# Mutational exploration of a minibinder on the exposed strand edge of Csx16

## The chemical problem

The target is the CRISPR-associated protein Csx16 from *Endozoicomonas*, possibly as a single domain of it. The site poses a mixed problem. A β-strand running from R93 to S101 offers its backbone for pairing, and L53, L97 and V99 form a nonpolar patch beside it. Around that patch the surface is charged: R57, R103 and K104 lie towards one end, while E95, E96, D72 and R78 lie towards the other. A binder must therefore cover greasy surface, pair with a strand and match charges of both signs.

Every structure and every verdict on binding below was computed; none was measured in an experiment.

Target sequence: MTEQKARRVFIVSRHPASVDWIKRQGFEQAEVIDHLKPGVLQQGDLVVGTLPLHIARDINEQGVRLIHFSLDVPHNMRGREISAEMLEEMNPRLEELHVISGRKPGTESLAEPGDRDE

The starting design was a 74-residue minibinder. Its strand 4 (E40 to R46) paired with the target strand, its helix 1 lay over E95, D72 and H68, and the loop residue F37 reached R103, K104 and P105.

Starting binder sequence: GLYLFEDDDYYYKVRAEQLSENKYKFDIEIYDKKGKFLEEFKVYARSLSKPPKNYGLRKAKNILGPDVDLIYQQ

Predicted complex (target, then binder):
Amino acid sequence: MTEQKARRVFIVSRHPASVDWIKRQGFEQAEVIDHLKPGVLQQGDLVVGTLPLHIARDINEQGVRLIHFSLDVPHNMRGREISAEMLEEMNPRLEELHVISGRKPGTESLAEPGDRDE
Amino acid sequence: GLYLFEDDDYYYKVRAEQLSENKYKFDIEIYDKKGKFLEEFKVYARSLSKPPKNYGLRKAKNILGPDVDLIYQQ
Repeated sequence: MTEQKARRVFIVSRHPASVDWIKRQGFEQAEVIDHLKPGVLQQGDLVVGTLPLHIARDINEQGVRLIHFSLDVPHNMRGREISAEMLEEMNPRLEELHVISGRKPGTESLAEPGDRDE
Repeated sequence: GLYLFEDDDYYYKVRAEQLSENKYKFDIEIYDKKGKFLEEFKVYARSLSKPPKNYGLRKAKNILGPDVDLIYQQ
């Protein structure tokens, strides 16, 4: 009997309450990392967490799936540690994202027109 | 809907479009503080839960991160 290889799952977060919450959604065996390094991921991997858009685009291009973790963080809580109790009141959510590049800027070496959209 | 956000470094012009009950598309344009266009991303999102009220705004903001501030909403 040939068993299907299990998908590798990584939780990318530096917030313990977020990590705990994500694990409880069915990712208890995921490897927790606090930042992504190039070359760690491969096609078929799954990342759960919050990534800058350009990183999300890069891993999606590599065939890595992204489940985006979101919170409704009140303005007065920005940059502050969030306890597990507070996190539960911030509507924690998971959404699968697929990010691609859109319009790209011109790199102008000449004093030519600015953005054409404006 | 159309949203404009900012953080300390950038402006974000976001157009959100609902594609189906649980699927959304966002066109996110990033500008520096001088108003120069830097890049655009297209984000396709599939929600795994029932959307709350004002979902478009909350979704757009959470894609950009908790540190952005809404400047304008249409």

Each step tested mutations on the current lead, meaning the best design so far, which at first was the starting design.

## F41E and V43I

Both mutations fell on binder strand 4. F41 packed against L53, H54, R57 and V99 of the target, and V43 against L97 and V99. The double mutant underperformed the current lead in silico by a wide margin, and the lead was kept. E41 held only R57, through a salt bridge, while I43 touched L53 and V99. The binder also shifted in its modelled pose, and F37 lost K104 and P105. A likely reason is that a charged side chain at 41 suits R57 but not the nonpolar L53 and V99.

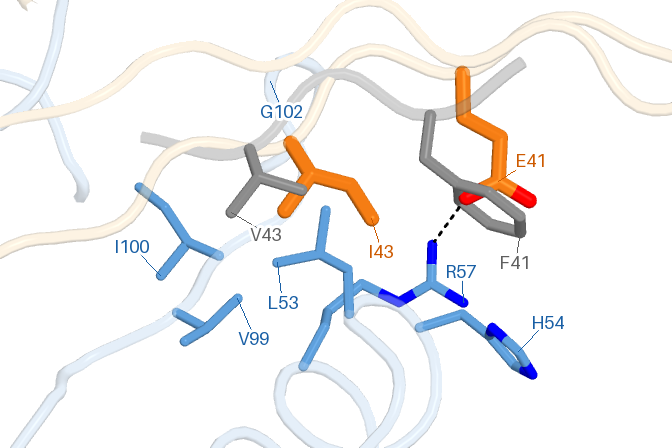
Close-up of F41E and V43I, with the old binder laid onto the new pose, near target residues L53, H54, R57, V99, I100 and G102; old side chains are gray, new ones orange and target residues blue. In every panel, a dashed line is a polar contact in that particular model; the text goes by what most predictions agree on, which may be fewer bonds.

## F37Y and S47E

F37, in the loop before strand 4, packed on R103, K104 and P105. S47, at the far end of the strand, made only slight contact with E95. This pair was predicted to bind about as well as the current lead, so nothing was carried forward. Y37 stayed against R103 and P105 and added a hydrogen bond to the backbone of R103, but it lost K104. E47 remained marginal, near L94 and E95. Tyrosine keeps the aromatic ring of phenylalanine, which probably explains why so little changed at 37.

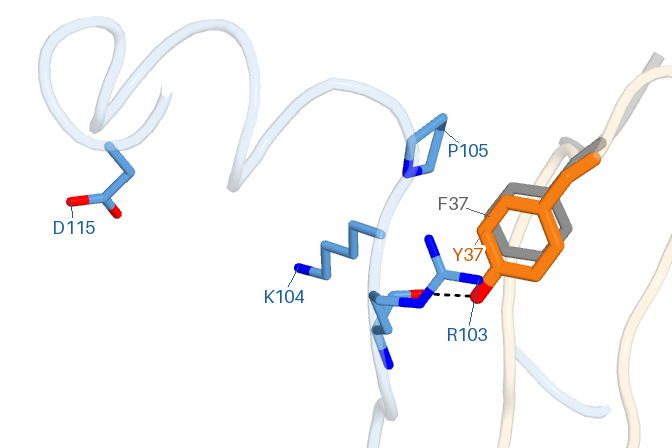
Close-up of F37Y with target residues R103, K104, P105 and D115.

## F41L and N62S

The next step returned to F41, with its contacts to L53, H54, R57 and V99, and paired it with N62 on helix 1. N62 packed on S70, and its backbone hydrogen-bonded to H68. The computed binding was essentially level with that of the current lead, which stayed in place. L41 kept L53, R57 and V99 but gave up H54; S62 kept the backbone bond and lost S70. Leucine is still nonpolar, so it presumably remained compatible with the patch that glutamate had suited poorly.

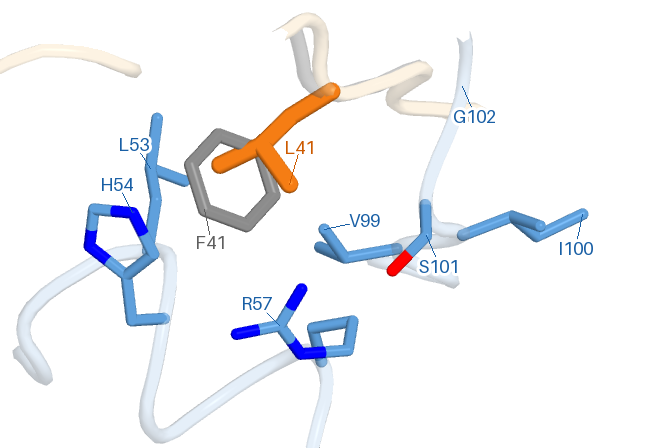
Close-up of F41L with target residues L53, H54, R57, V99, I100, S101 and G102.

## F37N and S47Y

Here F37, resting on R103, K104 and P105, became asparagine, and the marginal S47 became tyrosine. The design was predicted to bind worse than the current lead and was dropped. N37 found no lasting partner on the target, whereas Y47 now packed on E95. The salt bridge between binder E29 and target R103 also disappeared. A small polar side chain probably cannot replace the aromatic surface at 37, although the two mutations were not tested apart.

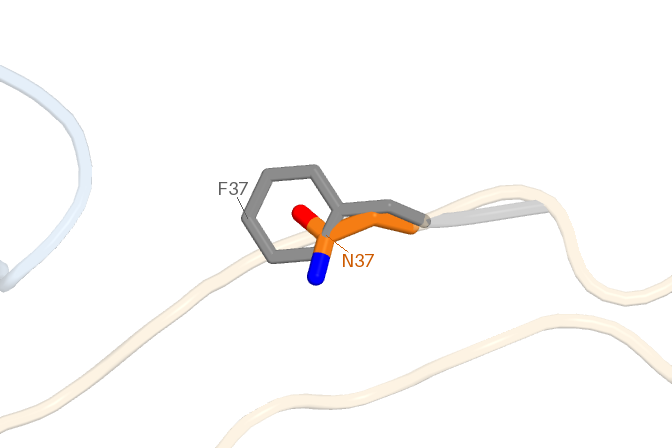
Close-up of F37N, with the old binder laid onto the new pose; no target residue is close enough to be drawn.

## E40W and S47A

E40 opened strand 4. It paired through its backbone with G102 and R103, packed on both, and its side chain hydrogen-bonded to the backbone of R103. S47 still made only slight contact. Together, E40W and S47A outperformed the current lead in silico, and both were carried forward. W40 packed on I100, S101 and G102, kept the backbone pairing with G102, and hydrogen-bonded to the backbone of K104. A47 stayed marginal. The large aromatic surface of tryptophan plausibly helped, even though the salt bridge between E29 and R103 was lost; the share owed to A47 is unknown.

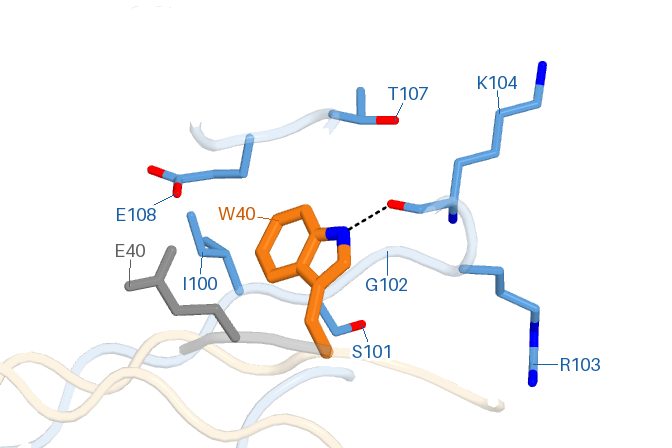
Close-up of E40W with target residues I100, S101, G102, R103, K104, T107 and E108.

## P52E and I63F

P52, in a loop, lay at the margin of R93, and I63, on helix 1, packed on L53. Changing both was computed to be unfavorable against the current lead, which was retained. Yet the new side chains touched more of the target: E52 formed a salt bridge with R93, and F63 reached L53, H68 and L97. Against this, E52 sat near the like-charged D72, and K59 lost its hydrogen bonds to H68 and S70. Those costs may have outweighed the gains, but the contacts do not settle the matter.

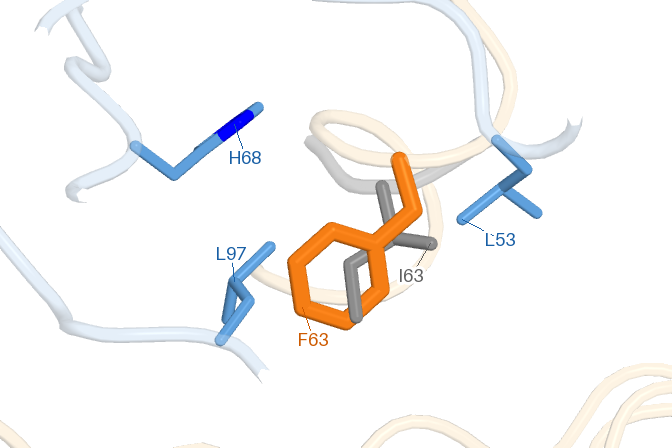
Close-up of I63F with target residues L53, H68 and L97.

## V43T and L64Q

V43 packed on L97 and V99 from the middle of strand 4, while L64, on helix 1, only grazed L53. With threonine and glutamine in their places, the design was predicted to bind far worse than the current lead and was discarded. The model gave no reliable placement, so its contacts cannot be read. Both mutations put polar groups near nonpolar target residues, which is a plausible cause, but the pair does not show which mattered more.

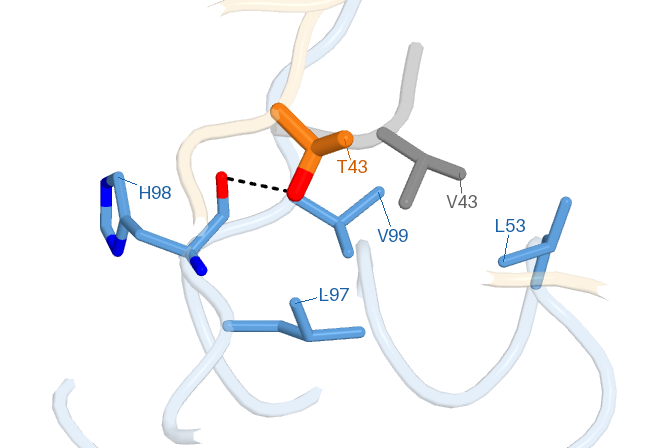
Close-up of V43T with target residues L53, L97, H98 and V99.

## A47R and Y55R

A47 made slight contact with L94 and E95, and Y55, on helix 1, packed on E95. Two arginines left the predicted binding about where it was, and the current lead stood. R47 was as marginal as alanine had been, and R55 held nothing steadily. The pose shifted, K59 lost its contacts with H68, S70 and E95, and L48 moved onto E95. The positive charges formed no salt bridge with E95, which may be why they brought no visible benefit.

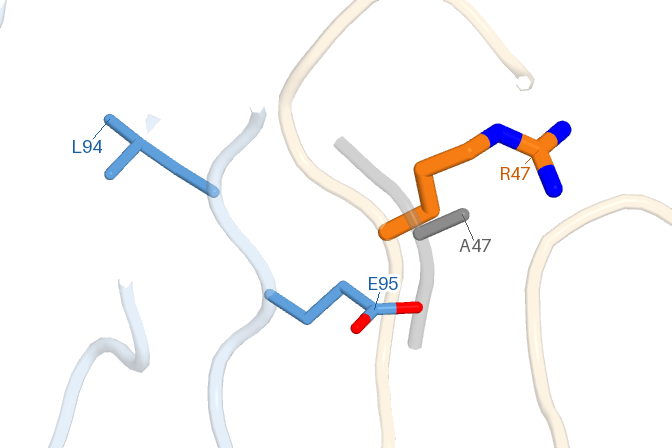
Close-up of A47R with target residues L94 and E95.

## E39I and F41M

E39, on strand 4, formed salt bridges with R57 and R103. F41 packed on L53, H54, R57, V99 and now S101. The pair E39I and F41M underperformed the current lead in silico and was not kept. I39 touched only S101, and M41 held L53, H54 and S101 but lost R57 and V99. Removing a negative charge that faced two arginines is a likely part of the cost, though F41M may have contributed.

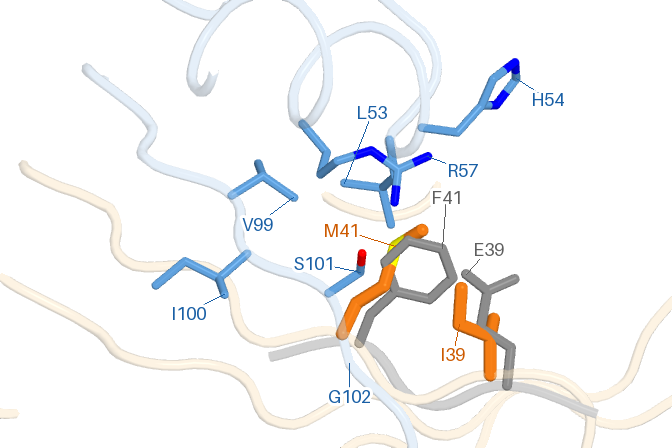
Close-up of F41M and E39I with target residues L53, H54, R57, V99, I100, S101 and G102.

## R58K and K59L

Both residues sat on helix 1. R58 made a salt bridge with D72, while K59 hydrogen-bonded to H68 and S70 and formed a salt bridge with E95. This combination was predicted to bind better than the current lead, and both mutations were carried forward. K58 preserved the salt bridge with D72, as its positive charge would allow. L59 kept only its packing on E95, and N62 gained a hydrogen bond to the backbone of L71. The contacts do not explain why giving up the polar bonds of K59 should help.

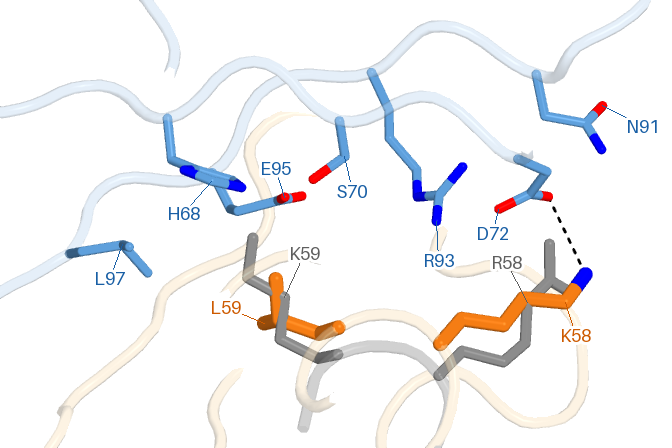
Close-up of K59L and R58K with target residues H68, S70, D72, N91, R93, E95 and L97.

## L64H and P66L

L64 again lay at the edge of L53, and the backbone of P66, in the following loop, hydrogen-bonded to R78. Mutating both was computed to be unfavorable, leaving the current lead unchanged. H64 touched L53 no more than leucine had, L66 lost the bond to R78, and F37 came away from P105. The lost bond is one plausible cause; the more polar histidine beside L53 is another.

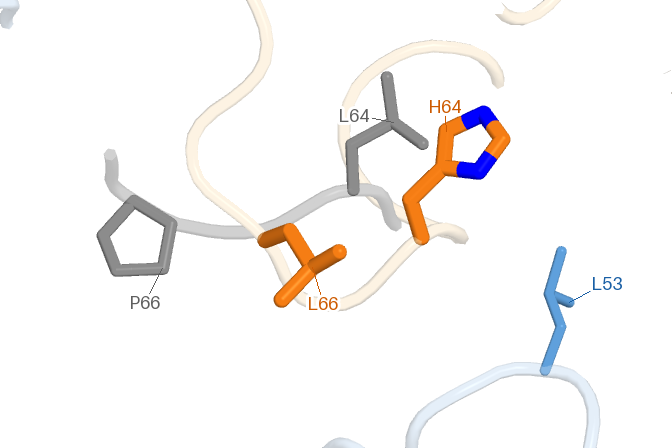
Close-up of L64H and P66L with target residue L53.

## R46Y and L59S

R46, on strand 4, paired with E96 through its backbone and formed a salt bridge with it, but also lay near the like-charged R65. L59 packed on E95. With tyrosine and serine instead, predicted binding was close to that of the current lead, which was kept. Y46 retained the backbone pairing and packed on E96, and S59 hydrogen-bonded to E95. Losing the salt bridge may have been balanced by relieving the repulsion from R65.

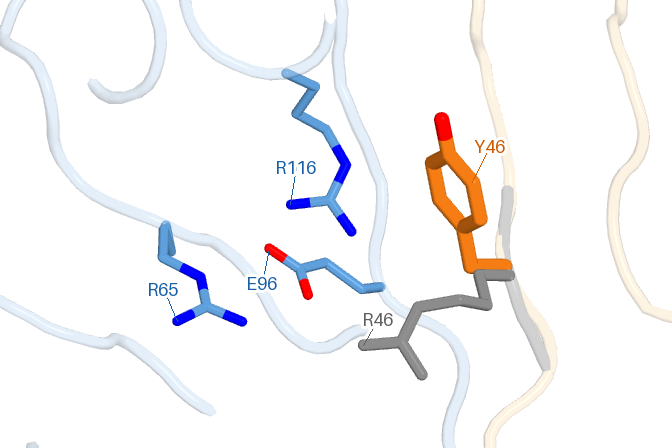
Close-up of R46Y with target residues R65, E96 and R116.

## K42Y and A47D

K42 paired with I100 through its backbone and packed on it, while A47 stayed at the margin of L94 and E95. The double mutant was predicted to bind far worse than the current lead and was rejected. Y42 kept the backbone pairing but packed on G102 instead of I100, and D47 lay close to the like-charged E95. Repulsion is a tempting explanation, but E47 had carried the same charge in an earlier step with little effect, so the contacts leave the size of this loss unexplained.

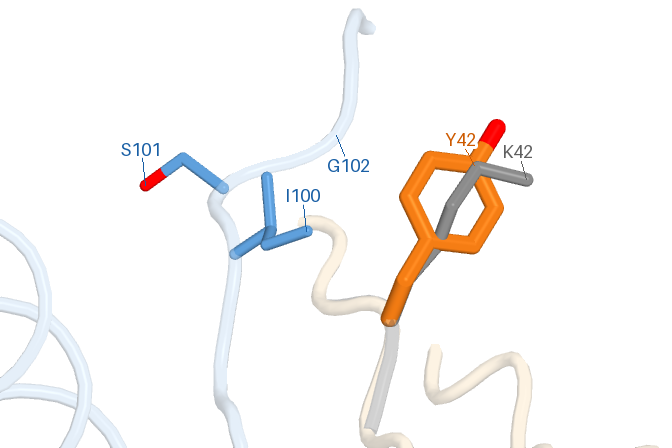
Close-up of K42Y with target residues I100, S101 and G102.

## F41W and L48Y

F41 packed on L53, H54, V99 and S101. L48, just after strand 4, packed on I67, L94 and E95 and paired with L94 through its backbone. Substituting both with larger aromatics underperformed the current lead in silico, so neither was adopted. W41 kept every partner and added R57; Y48 added E96 but lost the backbone pairing. E39 also lost its salt bridge with R57. These lost polar bonds may have outweighed the wider packing.

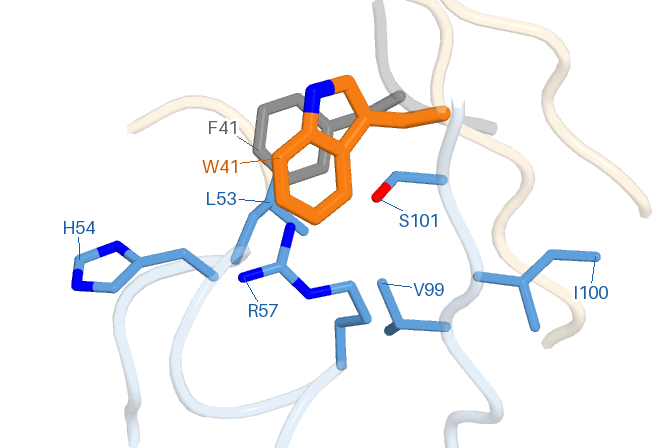
Close-up of F41W with target residues L53, H54, R57, V99, I100 and S101.

## V43S and L48I

V43 covered L97 and V99, and L48 packed on I67, L94 and E95 while pairing with L94. This pair was predicted to bind worse than the current lead, which remained. S43 made only slight contact with L97, H98 and V99, whereas I48 reproduced all the contacts of L48. The likelier weakness is therefore serine, too small and polar to cover the nonpolar pair as valine did.

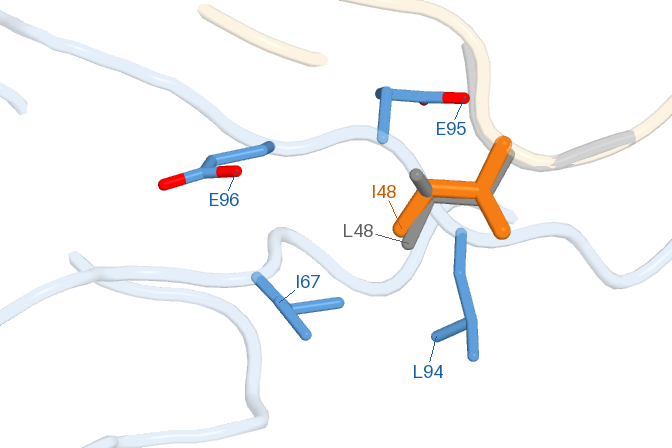
Close-up of L48I with target residues I67, L94, E95 and E96.

## F41Y and K42V

F41, on L53, H54, V99 and S101, became tyrosine, and K42, paired with and packed on I100, became valine. The result was computed to be neither clearly favorable nor unfavorable, and the current lead was held. Y41 kept L53 and H54 and took up R57, but lost V99 and S101. V42 kept its backbone pairing without the packing. Retaining an aromatic ring at 41 probably limited the change.

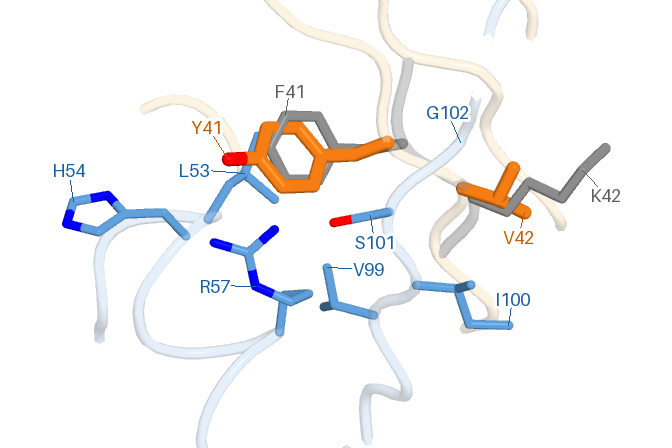
Close-up of F41Y and K42V with target residues L53, H54, R57, V99, I100, S101 and G102.

## F37L and V43F

F37 still covered R103, K104 and P105, and V43 still covered L97 and V99. Exchanging them for leucine and phenylalanine was predicted to bind worse than the current lead, and the change was abandoned. L37 made no lasting contact, while F43 added L53 to the partners of V43. W40 meanwhile lost its packing on I100 and its backbone pairing with G102. The loss of the aromatic ring at 37 is a plausible contributor.

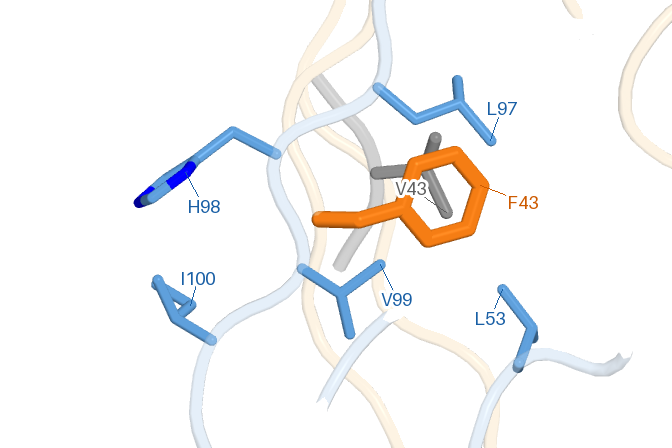
Close-up of V43F with target residues L53, L97, H98, V99 and I100.

## F37L and L48V

F37L was tried again, now with L48V in place of the mutation at 43; the old residues had the same partners as before. The design again underperformed the current lead in silico and was set aside. L37 held P105 but not R103 or K104. V48 kept L94, E95 and the backbone pairing, and exchanged I67 for M1. W40 also lost I100. Leucine's smaller, non-aromatic side chain probably covers this corner less well.

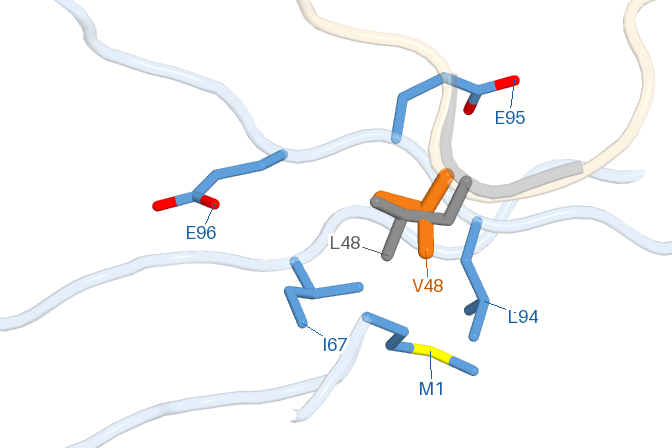
Close-up of L48V with target residues M1, I67, L94, E95 and E96.

## The final design

The best design of the series was the starting binder with E40W, S47A, R58K and K59L, and it was predicted to bind better than the start.

Final binder sequence: GLYLFEDDDYYYKVRAEQLSENKYKFDIEIYDKKGKFLEWFKVYARALSKPPKNYGLKLAKNILGPDVDLIYQQ

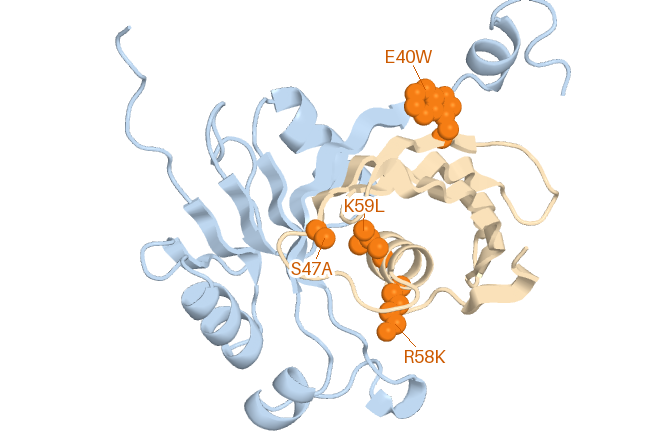
The whole final complex, with the target in pale blue, the binder in pale orange, and the side chains that differ from the start as orange spheres.

## What this target wants from a binder

The predictions favor a binder strand that pairs with the target strand and carries nonpolar side chains over L53, L97 and V99. Position 41 should be nonpolar or aromatic: phenylalanine served best, leucine and tyrosine came out about level, and the design with glutamate fared far worse. At 43, valine is favored; every design that replaced it scored worse, including those with polar threonine and serine, though always alongside another mutation.

Around R103 and P105, the models favor an aromatic residue at 37. Phenylalanine and tyrosine were comparable, while designs with asparagine or leucine lost ground. Tryptophan at 40 is favored beside I100 to G102, with the caveat that it arrived together with S47A. An acidic residue at 39 appears worth keeping opposite R57.

On the helix, a positive charge at 58 answers D72, and leucine at 59 is acceptable next to E95, as is serine. Leucine at 48 is the safest choice, since no replacement improved the prediction. Position 47 tolerated several side chains and seems to carry little of the interface. What the predictions advise against is chiefly polar or charged groups facing the nonpolar patch, and the loss of aromatic cover near R103. Because most mutations were tested in pairs, these preferences remain provisional until each is tested alone and binding is measured.